Substitutions in a minibinder against a transcriptional regulator

The target is a DNA-binding transcriptional regulator, or possibly one domain of it.

Target sequence: MGDYAKALGGKLRAIRQQQGLSLHGVEQKSGGRWKAVVVGSYERGDRAVTVQKLAELADFYGVPVAELLPEGRVPSGAEPATKVVINLERLQQLPAEKVGPLARYAATIQSQRGDYNGKVLSIRTEDLRSLAIIYDMTPGELTEQLIDWGVLPPEARPAREE

Starting minibinder sequence: SREEYIEDFKLLRKYLKKILEKDPNDEKAKELLEIVELYLKKYENGEESPEASKIINEAIKFIEEVDERNQ

In silico complex, binder last:
């Protein structure tokens, strides 16, 4: 058990939850291929996921294997843009129970700037980090969630070496 | 968390009991069930053990081996 296994487990949990599946739901949908206790153990980092199992899980969830990998080493010179543009119109279309903290945070920034345009809001990377704390996520996890909700464009994802 | 381990031990108990229903003479299943029930009781009583993850992994490995046998 190590930090990598826990980070990969966190990715697995995020993808399952993003698809609205409980652990029992995964077991049922997979026809017993993925037992709830096995997936739960992977998600906690208590059981290492082999490369073969990771590929099978990626296929089951219908995502690229890269979505399940934790953040790797980042080149020190690859700084992303310091601003991220939030789509406020899309944000208002989402369920309040999911986006409430983001909406309150955005309103606070708008008030501080006196900007009530209502279409977009530019925030800094540090603001995203603060929101991640509120959502109990890493900044990368929050960024992916916001992209999935249509609140951020895919370009907001931090650059990775290729 | 403690709650996730409790749920895992409950699931493992269920799977091991199913194995014993089909093969009551499976001595490894009996041993694992006793251990799983012991740890479930410990965790329900507010205790924790660094061995919990190892026990869960051993029980999972056994259950997977039984599933492969029955394929």
């Amino acid at each position: 058990m190590g930090d990598y296994a826990k980070a990969l487990g966190g990715k697995l949990r995020a993808i399952r939850q993003q698809q609205g599946l409980s652990l029992h739901g995964v077991e049922q949908k997979s026809g017993g291929r993925w037992k709830a206790v096995v997936v739960g153990s992977y998600e906690r980092g208590d059981r290492a996921v082999t490369v073969q199992k990771l590929a099978e899980l990626a296929d089951f969830y219908g995502v690229p294997v890269a979505e399940l990998l934790p953040e790797g080493r980042v080149p020190s010179g690859a700084e992303p843009a310091t601003k991220v543009v939030i789509n406020l119109e899309r944000l208002q279309q989402l369920p309040a129970e999911k986006v409430g903290p983001l909406a309150r945070y955005a309103a606070t920034i708008q008030s501080q700037r006196g900007d009530y345009n209502g279409k977009v809001l530019s925030i800094r990377t540090e603001d995203l980090r603060s929101l991640a704390i509120i959502y109990d996520m890493t900044p990368g996890e929050l960024t992916e969630q916001l992209i999935d909700w249509g609140v951020l464009p895919p370009e907001a994802r931090p650059a990775r070496e290729e | 968390s403690r709650e996730e381990y409790i749920e895992d031990f409950k699931l493992l108990r269920k799977y091991l009991k199913k194995i014993l229903e089909k093969d009551p003479n499976d001595e490894k299943a009996k041993e694992l069930l006793e251990i799983v029930e012991l740890y479930l009781k410990k965790y329900e009583n507010g205790e924790e053990s660094p061995e919990a993850s190892k026990i869960i992994n051993e029980a999972i490995k056994f259950i997977e081996e039984v599933d492969e046998r029955n394929q």

All the structures and changes in binding described here come from prediction, and none from measurement.

What happens in the first trial, which changes the binder's lysine 61 to glutamate in helix 3? The starting design has no reliably placed complex, so the lysine has no contacts to assign. The variant ranks far better and becomes the parent, the best design so far, on which further substitutions are made. Glu61 forms a salt bridge with the target's Arg47. Reversing the charge probably replaces repulsion with an attraction that helps position the binder.

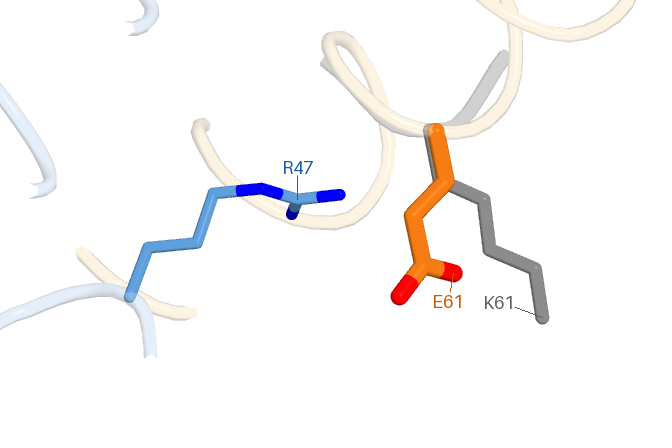
Lysine 61 to glutamate, with the old side chain in gray, the new one in orange and the target's Arg47 in blue. Here and below, any dashes link polar atoms that lie close in one sampled model; the text follows the consensus of the predictions, so the two can differ.

How does the binder fare with aspartate 8 to threonine together with asparagine 57 to glutamate? Asp8, in helix 1, lies against the target's Val37 and pairs with its Arg44. Asn57, in helix 3, hydrogen-bonds to the target's Ser41 and Asp46 backbone and rests on its Arg47. The pair ranks far worse than the parent and is dropped. No dependable binding arrangement remains. A negative charge near Asp46 may be unfavorable, but the trial cannot separate the two substitutions.

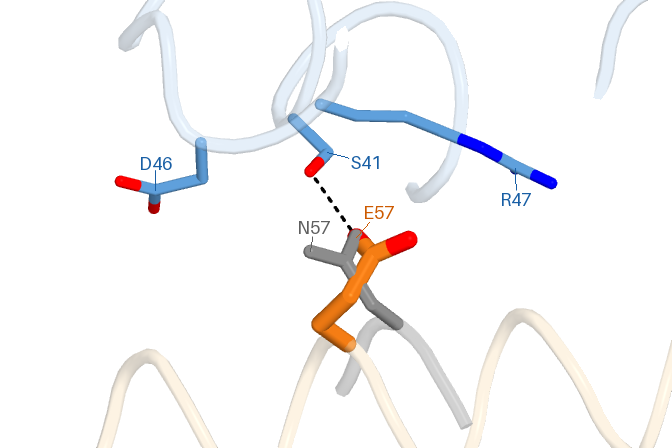
Asparagine 57 to glutamate, with the target's Ser41, Asp46 and Arg47.

What about glutamate 7 to tyrosine, at a helix 1 position with no consistent target contact? Predicted binding is essentially unchanged, and the parent keeps Glu7. The tyrosine reaches the target's Leu23, but this contact seems too peripheral to matter.

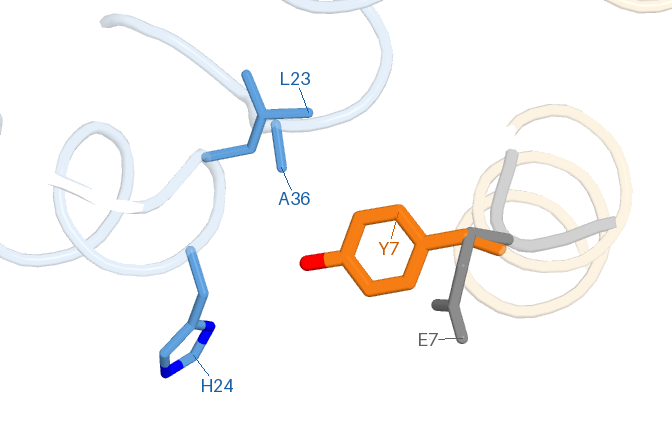
Glutamate 7 to tyrosine, with the target's Leu23, His24 and Ala36.

What comes of isoleucine 56 to valine in helix 3, where the isoleucine only grazes the target's Val37 and Arg44? The design is predicted to bind more weakly, so Ile56 stays. Valine, one carbon smaller, makes no lasting contact with the target. Even that light touch may be useful, or isoleucine may better support the binder's helices.

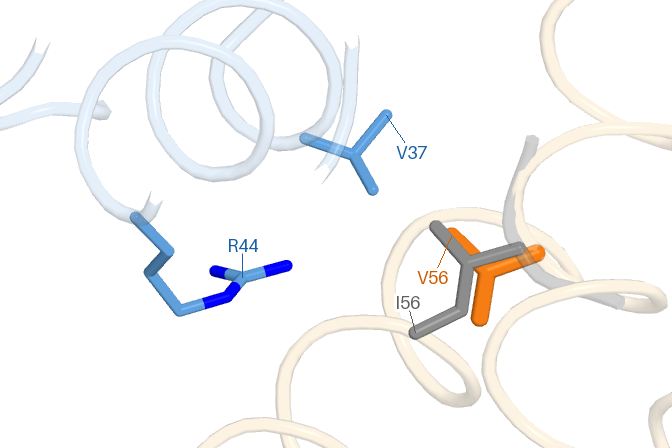
Isoleucine 56 to valine, with the target's Val37 and Arg44.

How does tyrosine 5 to arginine compare with the parent? This helix 1 tyrosine leans on the target's Arg44 and hydrogen-bonds to its Asp46. The two designs rank about level, and Tyr5 is retained. Arg5 gains a salt bridge to Asp46 but brings positive charge close to Arg44, while the binder's Ser53 loses contact with Asp46. The gain and the costs plausibly cancel.

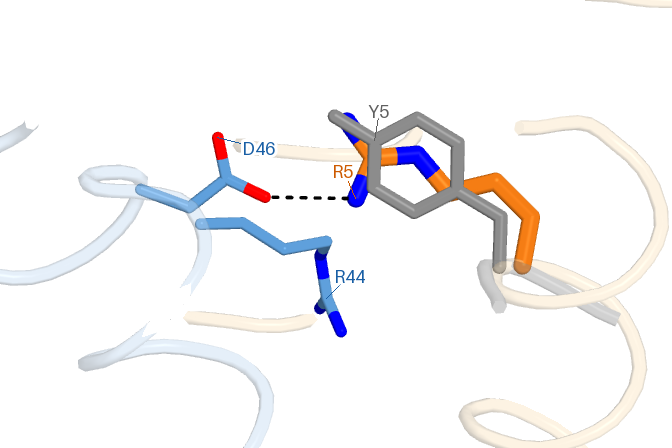
Tyrosine 5 to arginine, with the target's Arg44 and Asp46.

What is the effect of leucine 11 to isoleucine, where helix 1 meets the target's Ala36 and Val37? Predicted binding is much weaker, and the substitution is discarded. The binder no longer has a well-defined position on the target. The two side chains are the same size, but isoleucine branches next to the backbone, which may spoil the fit against this small hydrophobic patch.

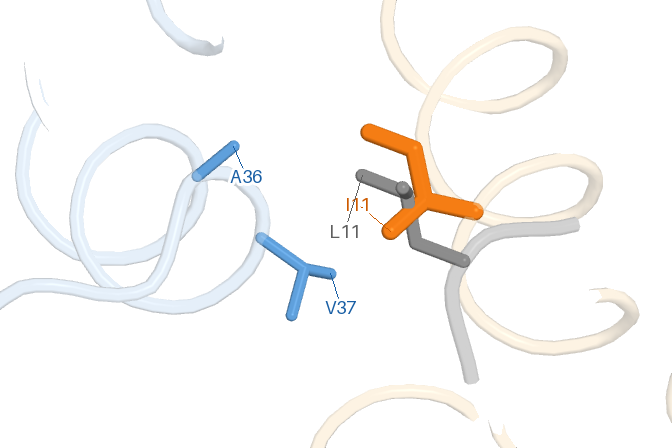
Leucine 11 to isoleucine, with the target's Ala36 and Val37.

And the opposite exchange in helix 3, isoleucine 60 to leucine? Ile60 sits against the target's Val37, Val38 and Arg47. This variant ranks far worse, leaving the parent in place. Its placement on the target becomes uncertain, which suggests that the site depends on isoleucine's shape as well as its hydrophobicity.

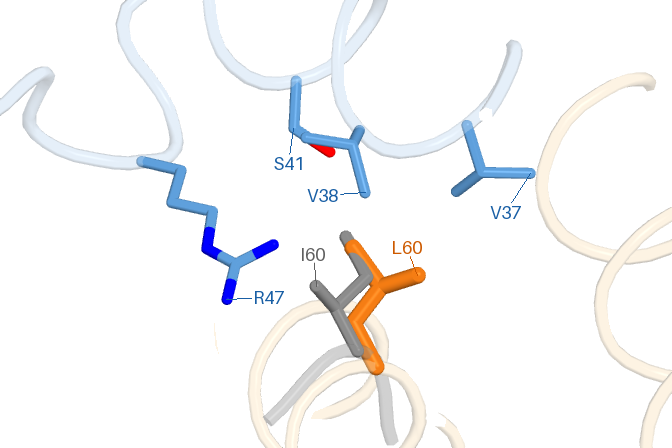
Isoleucine 60 to leucine, with the target's Val37, Val38, Ser41 and Arg47.

What follows from tyrosine 15 to alanine in helix 1? The tyrosine hydrogen-bonds to the target's Glu27 and lies along its Lys35 and Val37. The design is predicted to bind far more weakly and is set aside. No convincing complex emerges, perhaps because alanine's methyl group is too small to cover the surface around Lys35.

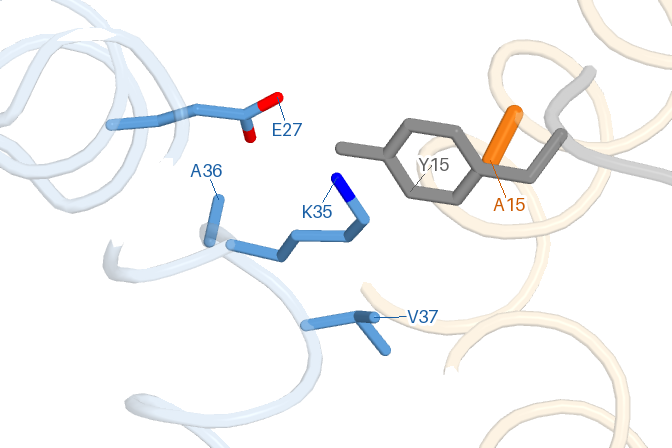
Tyrosine 15 to alanine, with the target's Glu27, Lys35, Ala36 and Val37.

How do asparagine 57 to tyrosine and glutamate 64 to tyrosine behave together in helix 3? Asn57 contacts the target's Ser41, Asp46 and Arg47, while Glu64 forms salt bridges with its Arg47 and Lys53. The combination ranks far worse, and neither substitution is kept. The binder cannot be placed with confidence. Lost polar pairings or crowding by the rings could be responsible, at either position.

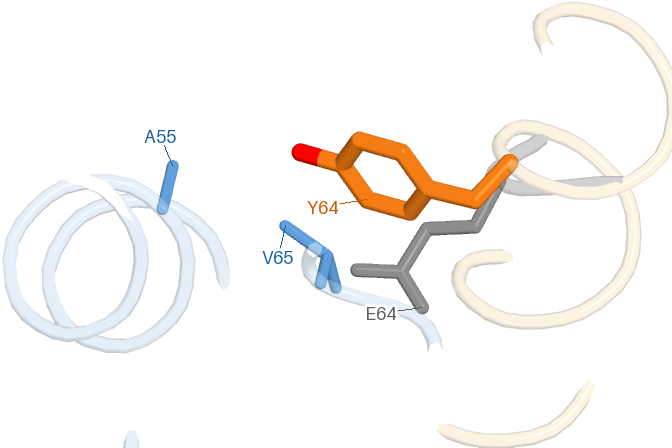
Glutamate 64 to tyrosine, with the parent overlaid on the variant's pose and the target's Ala55 and Val65 drawn.

What does leucine 12 to isoleucine do, at a helix 1 position touching the target's Val37? Much weaker binding is predicted, so Leu12 remains. Ile12 still touches Val37, but the binder's Tyr5 loses the target's Arg44 and Asp46, and its Ser53 also parts from Asp46. The altered branching probably shifts how the helices sit, with the cost appearing elsewhere in the interface.

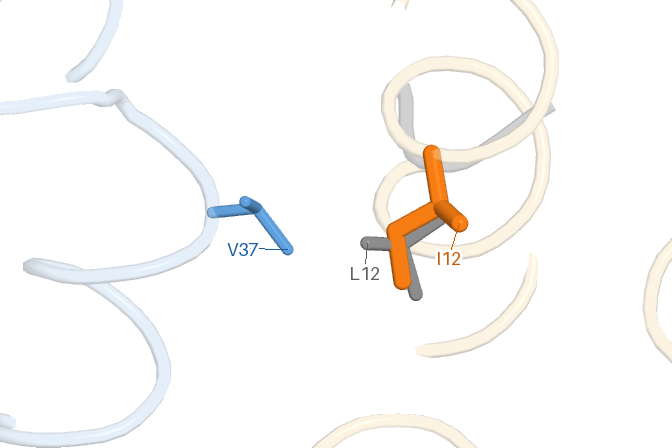
Leucine 12 to isoleucine, with the target's Val37.

What about glutamate 61 to glutamine, at the helix 3 salt bridge to the target's Arg47? It ranks worse, and the parent keeps Glu61. Glutamine is similar in size but neutral, and it only brushes Arg47. Together with the first trial, this points to the negative charge as the useful feature.

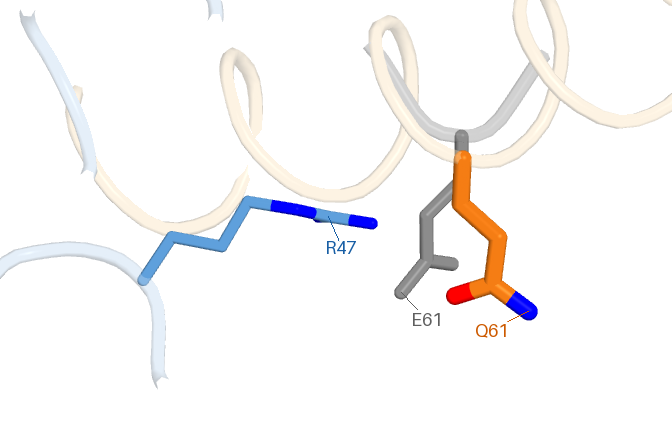
Glutamate 61 to glutamine, with the target's Arg47.

Where does leucine 12 to methionine, combined with isoleucine 63 to phenylalanine, leave the design? Leu12 meets the target's Val37, and Ile63, in helix 3, rests against the target's Lys35. The variant ranks far worse and is not carried forward. It has no clear docking position. Either new side chain might disturb close packing, and their effects cannot be told apart.

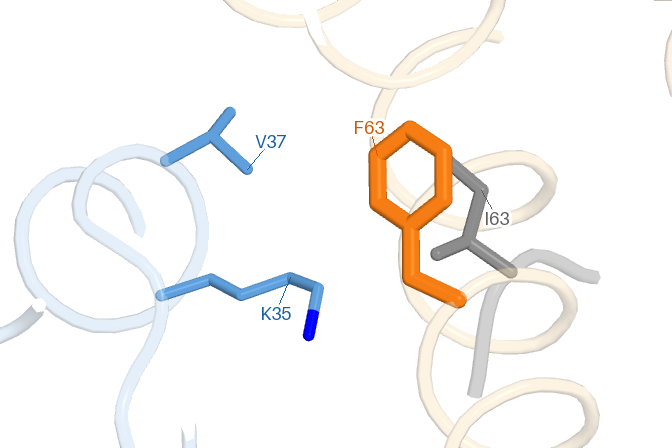
Isoleucine 63 to phenylalanine, with the target's Lys35 and Val37.

How does the binder respond to aspartate 8 to serine, where helix 1 contacts the target's Val37 and forms a salt bridge with its Arg44? It is predicted to bind more tightly, and this design becomes the parent. Ser8 makes only glancing contact with those residues, so the contacts do not explain the gain. A smaller side chain may let its neighbors settle more comfortably.

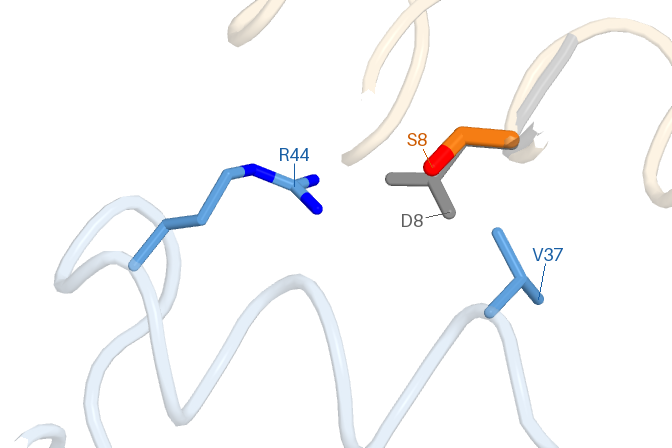
Aspartate 8 to serine, with the target's Val37 and Arg44.

What happens with tyrosine 5 to tryptophan in this parent? Tyr5 still lies on the target's Arg44 and hydrogen-bonds to its Asp46. The result ranks far worse, so the tyrosine stays. The modelled complex is now unreliable. Tryptophan's rigid double ring may fail to fit while reaching Asp46, which both tyrosine and the flexible arginine manage.

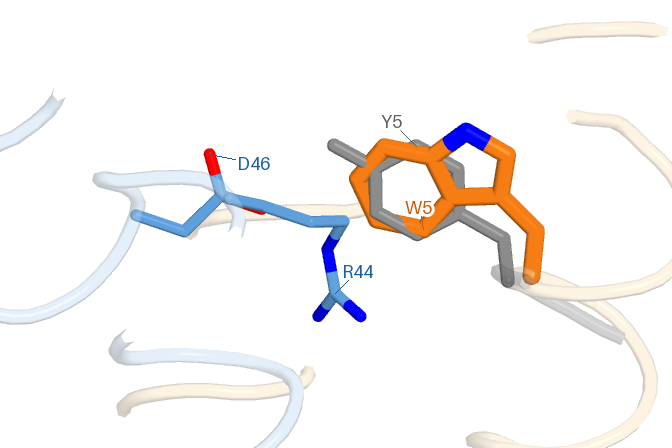
Tyrosine 5 to tryptophan, with the target's Arg44 and Asp46.

What results from aspartate 67 to tryptophan, near the end of helix 3, where the aspartate pairs with the target's Lys35? The design is predicted to bind much more weakly, and the parent stands. No settled pose is found. The substitution removes a salt bridge partner and adds a bulky ring, and either could account for the loss.

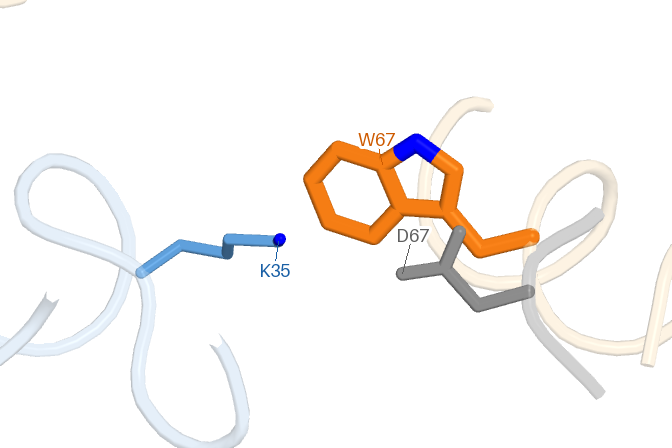
Aspartate 67 to tryptophan, with the target's Lys35.

How does tyrosine 15 to isoleucine fare alongside serine 53 to proline? Tyr15 hydrogen-bonds to the target's Glu27 and contacts its Lys35 and Val37, while Ser53, in helix 3, touches the target's Asp46. The pair ranks better, and both substitutions are kept. Ile15 retains only the Lys35 contact, and Pro53 stays against Asp46. Isoleucine may supply bulk that alanine lacks, and proline may steady the start of helix 3, but neither can be credited alone.

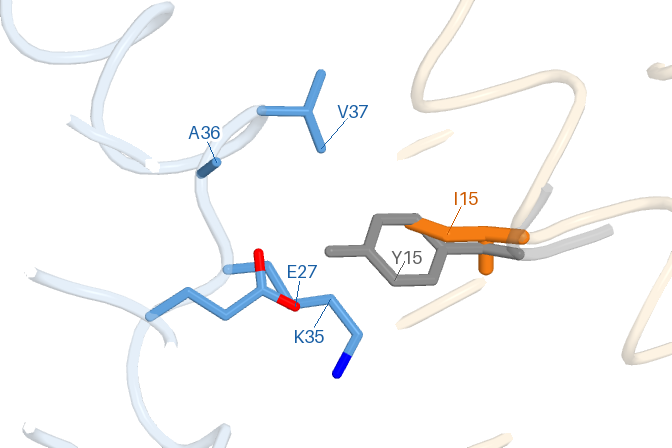
Tyrosine 15 to isoleucine, with the target's Glu27, Lys35, Ala36 and Val37.

Which design is best overall? It combines lysine 61 to glutamate, aspartate 8 to serine, tyrosine 15 to isoleucine and serine 53 to proline. It ranks far better than the start and has a confidently predicted interface.

Final sequence: SREEYIESFKLLRKILKKILEKDPNDEKAKELLEIVELYLKKYENGEESPEAPKIINEAIEFIEEVDERNQ

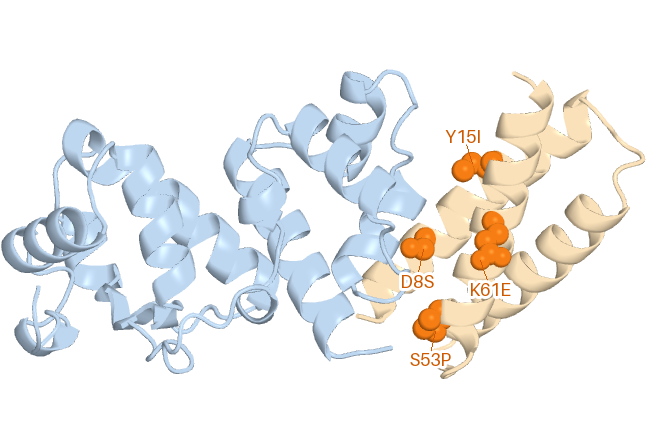
The final complex, with the target in pale blue, the binder in pale orange and side chains that differ from the start as orange spheres.

What does this target want from a binder? The predictions favor a closely fitted hydrophobic center, with the binder's Leu11, Leu12 and Ile60 covering the target's Ala36, Val37 and Val38. They also favor acidic side chains along helix 3: Glu61 and Glu64 for the target's Arg47, Glu64 again for its Lys53, and Asp67 for its Lys35. The binder's Ile15 and Ile63 add nonpolar packing against Lys35.

Around the target's Arg44 and Asp46, the favored design uses Tyr5 to contact both, a small Ser8 that hydrogen-bonds to Arg44 in the final model, Pro53 against Asp46, and Asn57 to hydrogen-bond with the Asp46 backbone. The binder's Glu4, never varied, touches Arg44 and pairs with the target's Arg13.

The predictions disfavor exchanging leucine and isoleucine at binder positions 11, 12 and 60, removing the negative charge at 61, shrinking to alanine at 15 or valine at 56, and placing tryptophan at 5 or 67. The substitutions tried at 57, 63 and 64 also look unfavorable, although that evidence comes only from paired changes.